Side-chain replacements in a minibinder against KhpA

The target is the RNA-binding protein KhpA from Chlamydiota.

Target sequence: MKEFIAYIIKNIVDSPEEVNVQVIDNQKETTVEVRVSANDVAKVVGRQGRTIRSLRIIVGAIGARFNCRVRVEVL

Starting binder sequence: SLKEEVREFFEEFTEDPEEVDELIEEFKKAETLDEMQQFFMEKTDEKKEELGLGKDEVVDLIDKIIAAFAFYLVFQ

Co-folded model of the target and the binder:
Amino acid sequence: MKEFIAYIIKNIVDSPEEVNVQVIDNQKETTVEVRVSANDVAKVVGRQGRTIRSLRIIVGAIGARFNCRVRVEVL
Amino acid sequence: SLKEEVREFFEEFTEDPEEVDELIEEFKKAETLDEMQQFFMEKTDEKKEELGLGKDEVVDLIDKIIAAFAFYLVFQ
């Protein structure tokens, strides 16, 4: 999952070398933490929040397939 | 609910229903999540190269492939 999310983010941002994706797993919930250059935060959010919405949708769908609650945070 | 959110998002990307249907069928052929994710990345790279997409077009492409992938995962 981490590599897949990083692939997506790197295609969206202007500074792919600044992209860091961490997966923090606990017994009840997995959190995907996305770090990008400050100048790229708006690109990850996207127009009217559509891009961050799509990320949350795919991460949530993968989690549901594996009975794992997964959330995304952009830092 | 997740199913409701996925359906609503999927409906935003039905301007090319034949392409989305083909994507769903390709995801069905994968046996593992790793294979599905690999297909996603390969398809994205293929379209970027084939069409010479700019940044905004790549975002739109990625969102469309996400819609097909999420729909398959949730409704299959």
């Amino acid at each position: 999952m981490k590599e897949f999310i990083a692939y997506i983010i790197k295609n969206i941002v202007d500074s792919p070398e600044e992209v860091n994706v961490q997966v923090i797993d606990n017994q009840k919930e997995t959190t995907v933490e996305v770090r990008v250059s400050a100048n790229d935060v708006a690109k990850v959010v996207g127009r009217q929040g559509r891009t961050i919405r799509s990320l949350r949708i795919i991460v949530g769908a993968i989690g549901a397939r594996f009975n794992c609650r997964v959330r995304v945070e952009v830092l | 609910s997740l199913k409701e959110e996925v359906r609503e998002f999927f409906e935003e990307f039905t301007e090319d229903p034949e392409e989305v249907d083909e994507l769903i069928e390709e995801f069905k052929k994968a046996e593992t999540l790793d294979e599905m994710q690999q297909f996603f990345m390969e398809k994205t790279d293929e379209k970027k190269e084939e069409l010479g997409l700019g940044k905004d077009e790549v975002v739109d492409l990625i969102d469309k492939i996400i819609a097909a992938f999420a729909f398959y995962l949730v409704f299959q």

All structures and effects on binding described here are computational predictions, not measurements.

The first mutant combines Q37Y, F40K and M41Y in binder helix 3. Should these be adopted, the target is predicted to be held far more weakly than by the parent, the best design so far. In the parent, Q37 rests on target F4, F40 on target F4, Y7 and I8, and M41 on target Y7. The mutant has no reliable placement. A lysine charge in this hydrophobic patch is a plausible cause, although the replacements are not separated.

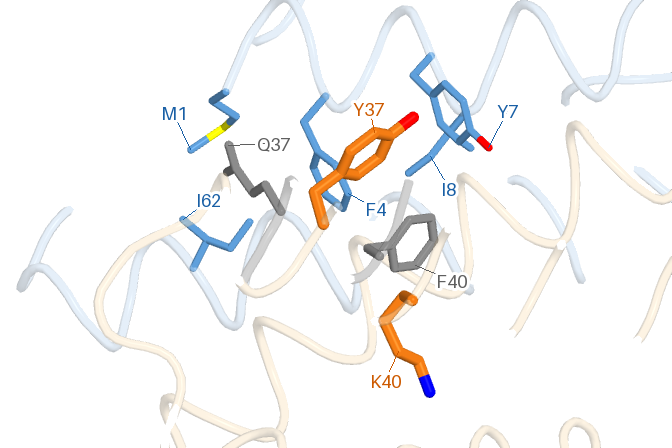
F40K and Q37Y, overlaid on the parent's pose near target M1, F4, Y7, I8 and I62, with old side chains gray, new ones orange and target residues blue. Here and below, any dashes link polar atoms that lie close in one sampled model; only those that persist from model to model count as bonds in the text.

In simulations of the complex, the Q37V mutant binds far less favorably than the parent. Binder Q37 lies against target F4, whereas the valine mutant finds no dependable binding mode. A short, β-branched side chain may cover the ring less well or destabilize helix 3, but that contact alone hardly explains so large a loss.

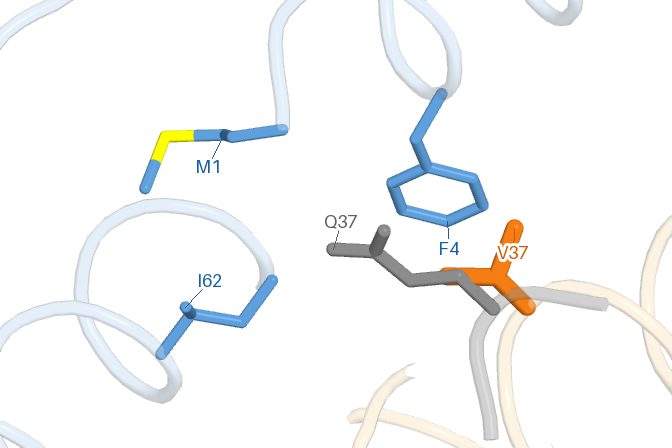
Q37V beside target M1, F4 and I62.

Combining L2F, L33I and A70L in the binder produces much looser predicted binding than the parent shows. Binder L2 sits on target G60, binder L33 meets target I62 and F66, and binder A70 grazes target I57, I58 and A61. The mutant's position is uncertain. Larger side chains at 2 and 70 could crowd the target helix, though no one replacement can be blamed.

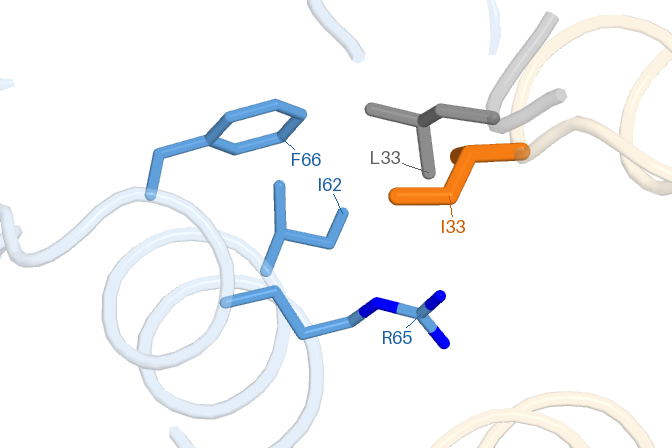
L33I near target I62, R65 and F66.

Upon L2D and M41W, the complex is expected to form far less readily. In the parent, L2 covers target G60, while M41 lies against target Y7 and shares a backbone hydrogen bond with it. No trustworthy arrangement emerges for the mutant. Aspartate may be too polar for the first site, or tryptophan too bulky for the second.

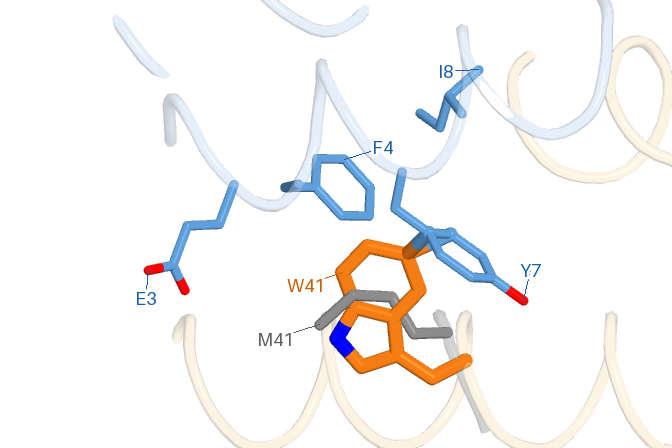
M41W with target E3, F4, Y7 and I8.

Relative to the parent, F9T with F40Y greatly weakens the modelled association. Binder F9, in helix 1, spans target R53, S54 and I57, and binder F40 contacts target F4, Y7 and I8. The new contacts cannot be assigned with confidence. Threonine removes a broad nonpolar surface and tyrosine adds a hydroxyl that is costly to bury, so either could be responsible.

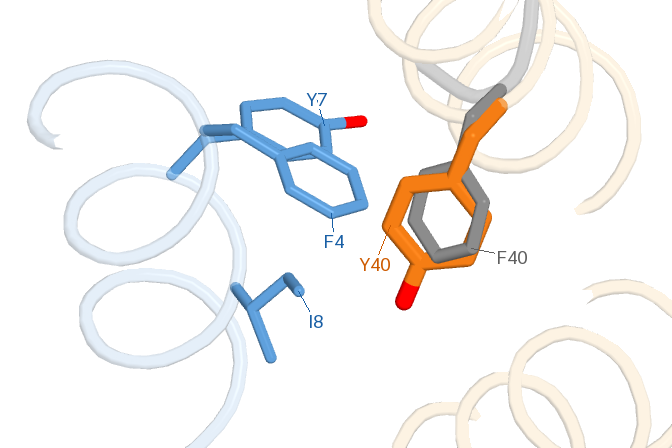
F40Y among target F4, Y7 and I8.

Should K48G be adopted, the target is expected to be held far more weakly. Binder K48, in helix 3, hydrogen-bonds to target N11, while G48 makes no persistent contact. The penalty probably reflects the missing bond, perhaps compounded by the tendency of glycine to loosen a helix.

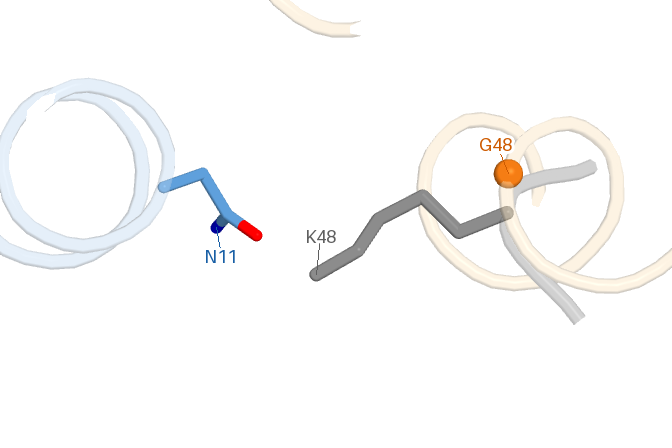
K48G opposite target N11.

In simulations, the I66Y mutant binds much less favorably than the parent. Binder I66, in helix 4, fits against target S54 and I58, and with tyrosine there the binder has no well-defined position. The likely inference is that this space suits a compact aliphatic group and cannot house a long ring with a polar tip.

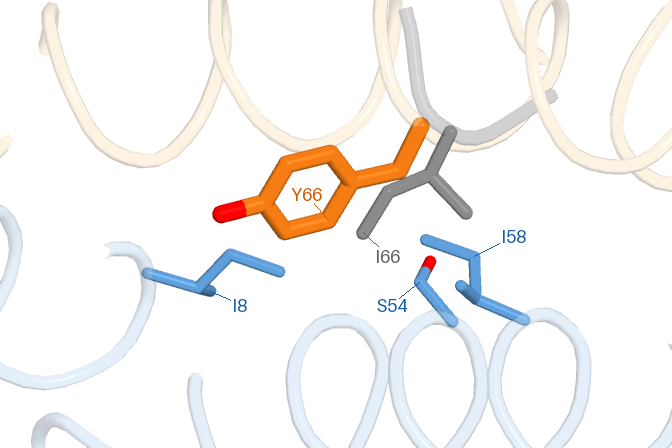
I66Y near target I8, S54 and I58.

T44V in the binder, compared with the still unchanged parent, produces tighter predicted binding. Both side chains rest on target Y7 from helix 3. Valine has nearly the shape of threonine, with a methyl in place of the hydroxyl, so it presumably offers the aromatic ring a more hydrophobic surface without demanding extra room. T44V is carried forward.

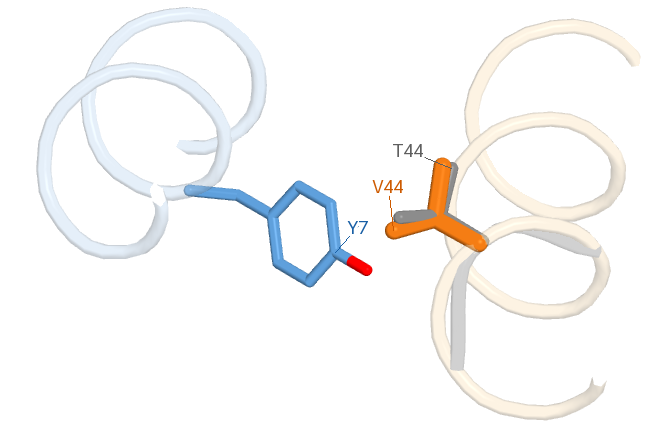
T44V against target Y7.

Upon F13E and D63H, the modelled complex forms more readily. Binder F13, in helix 1, only brushes target R50, whereas E13 forms a salt bridge with it. In helix 4, D63 gives up its own bridge to target R50 and a hydrogen bond to target S54, while H63 lies against target R50 and T51 and hydrogen-bonds to both.

Elsewhere, binder M41, V58 and Y72 gain contacts with target F4, N11 and R65, respectively, and binder F40 leaves target Y7. The replacements may be complementary, with one taking over the charge pairing that the other surrenders, but they are tested together. Both enter the parent.

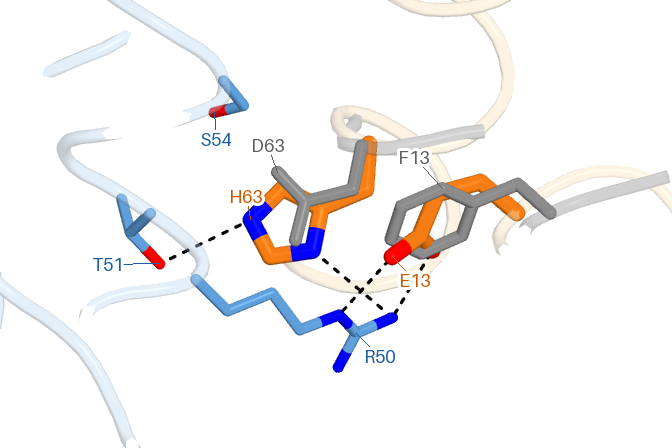
D63H and F13E around target R50, T51 and S54.

Relative to this parent, E13L weakens the predicted association. The salt bridge to target R50 disappears, and leucine finds no lasting partner. Binder D60 and H63 also lose their polar bonds to that arginine, and binder I62 parts from target N11, although binder F40 regains target Y7. This single replacement supports a role for E13 itself, possibly in holding the arginine where its other partners can reach it.

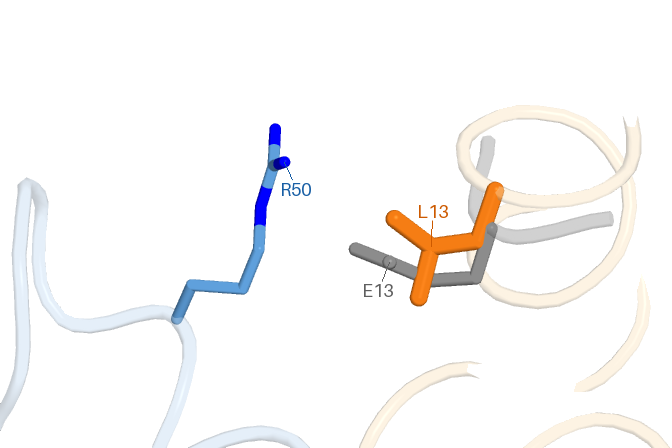
E13L beside target R50.

Should Q37E, F39V and V58T be adopted, the target is predicted to be held more tightly. Binder E37 preserves the contact with target F4 and adds a hydrogen bond to the backbone of target M1. Binder T58 touches target N11 as valine does, and neither residue at binder position 39 steadily engages the target. Binder F40 and Y72 gain packing against target Y7 and R65, respectively. The new hydrogen bond is a reasonable explanation, but its share is not isolated. All three replacements are carried forward.

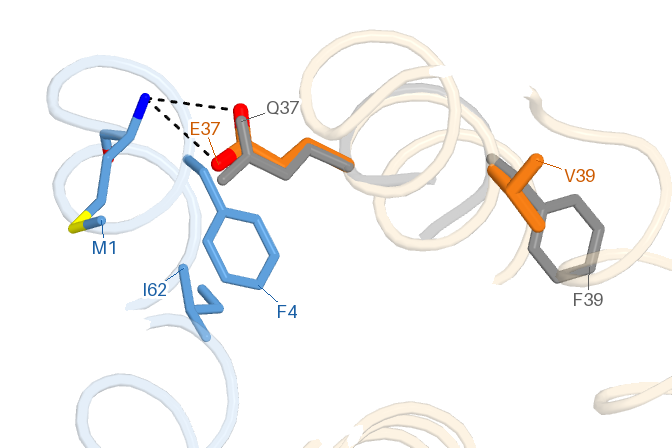
Q37E and F39V with target M1, F4 and I62.

In simulations, the mutant carrying E5Y, E37V and M41F binds far less favorably than the parent. Binder V37 retains target F4 but lacks the bond to target M1. Binder F41 retains target F4 and Y7 but lacks the backbone hydrogen bond to the latter. Binder position 5 is marginal with either side chain, while binder F9 and Y72 stop packing against target R53 and R65, respectively. The earlier Q37V result makes valine a suspect, without clearing the other two.

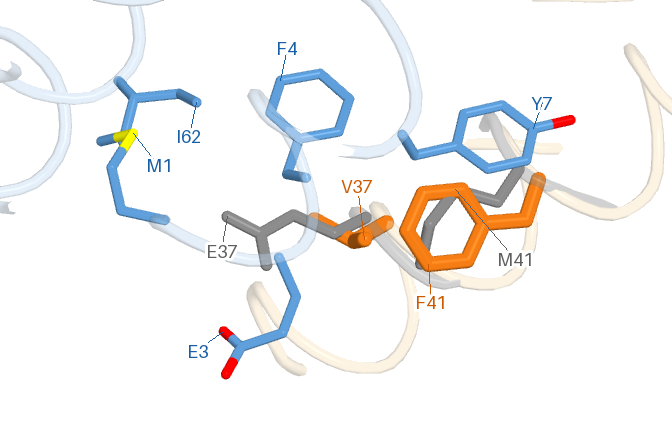
M41F and E37V near target M1, E3, F4, Y7 and I62.

F9H with E37H in the binder produces much looser computed binding than the parent shows. Binder H9 still meets target S54 and I57, and even hydrogen-bonds to the serine, but no longer covers target R53. Binder H37 keeps target F4 without bonding to target M1, and binder M41 loses target F4. The added polar contact apparently cannot offset these combined losses.

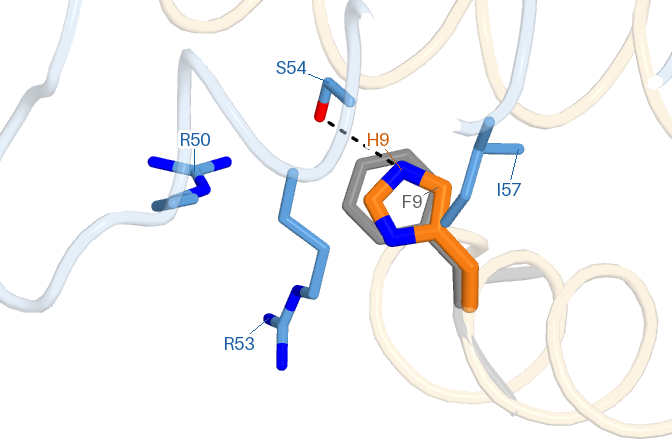
F9H among target R50, R53, S54 and I57.

Upon E37Y and V74I, the complex is predicted to form about as readily, and the parent is retained. Binder Y37 exchanges the hydrogen bond for packing across target M1, F4 and I62, while binder I74 sits on target A61 as valine does. Binder M41 loses target F4, binder T58 loses target N11, and binder Y72 loses a hydrogen bond to target R65. Broader packing may balance these losses. The result also suggests that Q37Y is not the main problem in the first mutant, although the backgrounds differ.

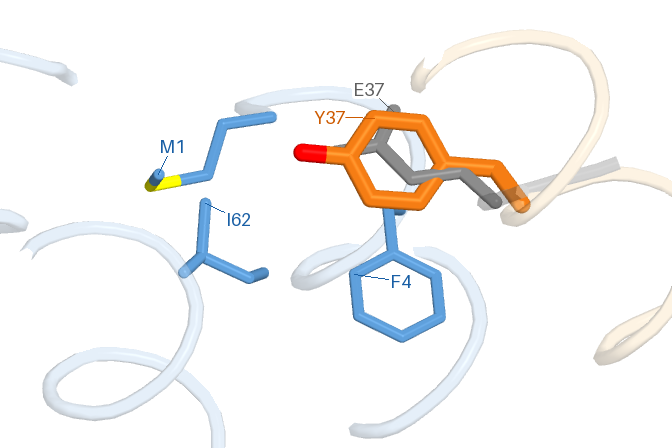
E37Y alongside target M1, F4 and I62.

Relative to the parent, L73D weakens the modelled association. Binder L73, near the end of helix 4, contacts target A61, I62 and R65. Aspartate gains a salt bridge to target R65 but loses the backbone hydrogen bond to it and the contact with target I62. Binder L33, F40 and F69 pick up packing, while binder E37 loses its bond to target M1 and binder T58 and I62 leave target N11. Nonpolar coverage seems to be worth more here than a charge pair.

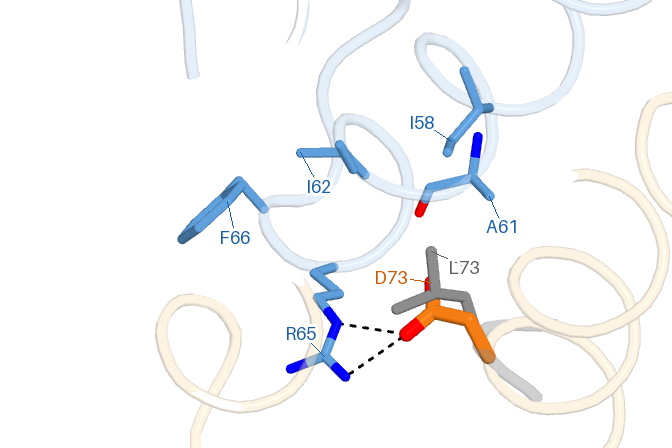
L73D with target I58, A61, I62, R65 and F66.

Should E37M, I65L and F69Y be adopted, the target is expected to be held more weakly. Binder M37 touches target M1 and F4 without the hydrogen bond, and binder position 65 makes no stable contact before or after. Binder F69 lies against target F4 and I58, whereas Y69 only skims the latter. Contacts from binder F40, I62 and Y72 to target Y7, N11 and R65 also diminish. A poorly accommodated hydroxyl at 69 may contribute, though its effect is not isolated.

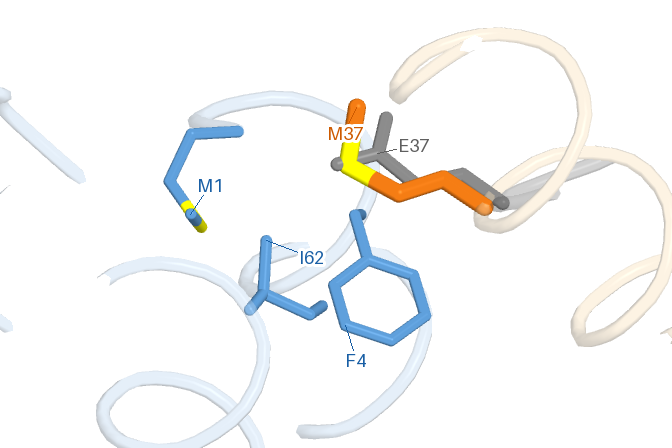
E37M next to target M1, F4 and I62.

The best design overall carries F13E, Q37E, F39V, T44V, V58T and D63H. It is predicted to bind far better than the starting binder, with a confidently modelled interface.

Final binder sequence: SLKEEVREFFEEETEDPEEVDELIEEFKKAETLDEMEQVFMEKVDEKKEELGLGKDETVDLIHKIIAAFAFYLVFQ

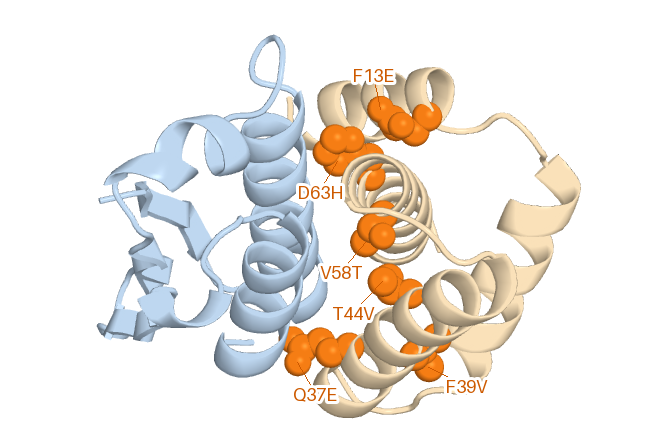
The whole final complex, with the target pale blue, the binder pale orange and side chains that differ from the start as orange spheres.

The predictions favor a binder that covers two largely nonpolar surfaces of KhpA with closely fitted side chains. Binder F40, M41 and V44 serve the patch formed by target F4, Y7 and I8, with valine preferred over threonine at 44. Binder F9, L33, I66 and L73 line the target helix from R53 to F66, and binder F69 links the two surfaces. Single replacements support aliphatic residues at 44, 66 and 73, whereas the case for phenylalanine at 9, 40 and 69 rests on contacts and combined replacements.

Around this core, the predictions favor specific polar partners: lysine at binder position 48 for target N11, and glutamate at 13, accompanied by D60 and H63, for target R50. At binder position 37, glutamate reaches the backbone of target M1, and tyrosine appears tolerated. They disfavor leucine at 13, valine at 37, glycine at 48, tyrosine at 66 and aspartate at 73. Every mutant that makes an interface phenylalanine at 9, 40 or 69 more polar, or puts an aromatic ring at 41, is also predicted to bind more weakly, though always in company with other replacements.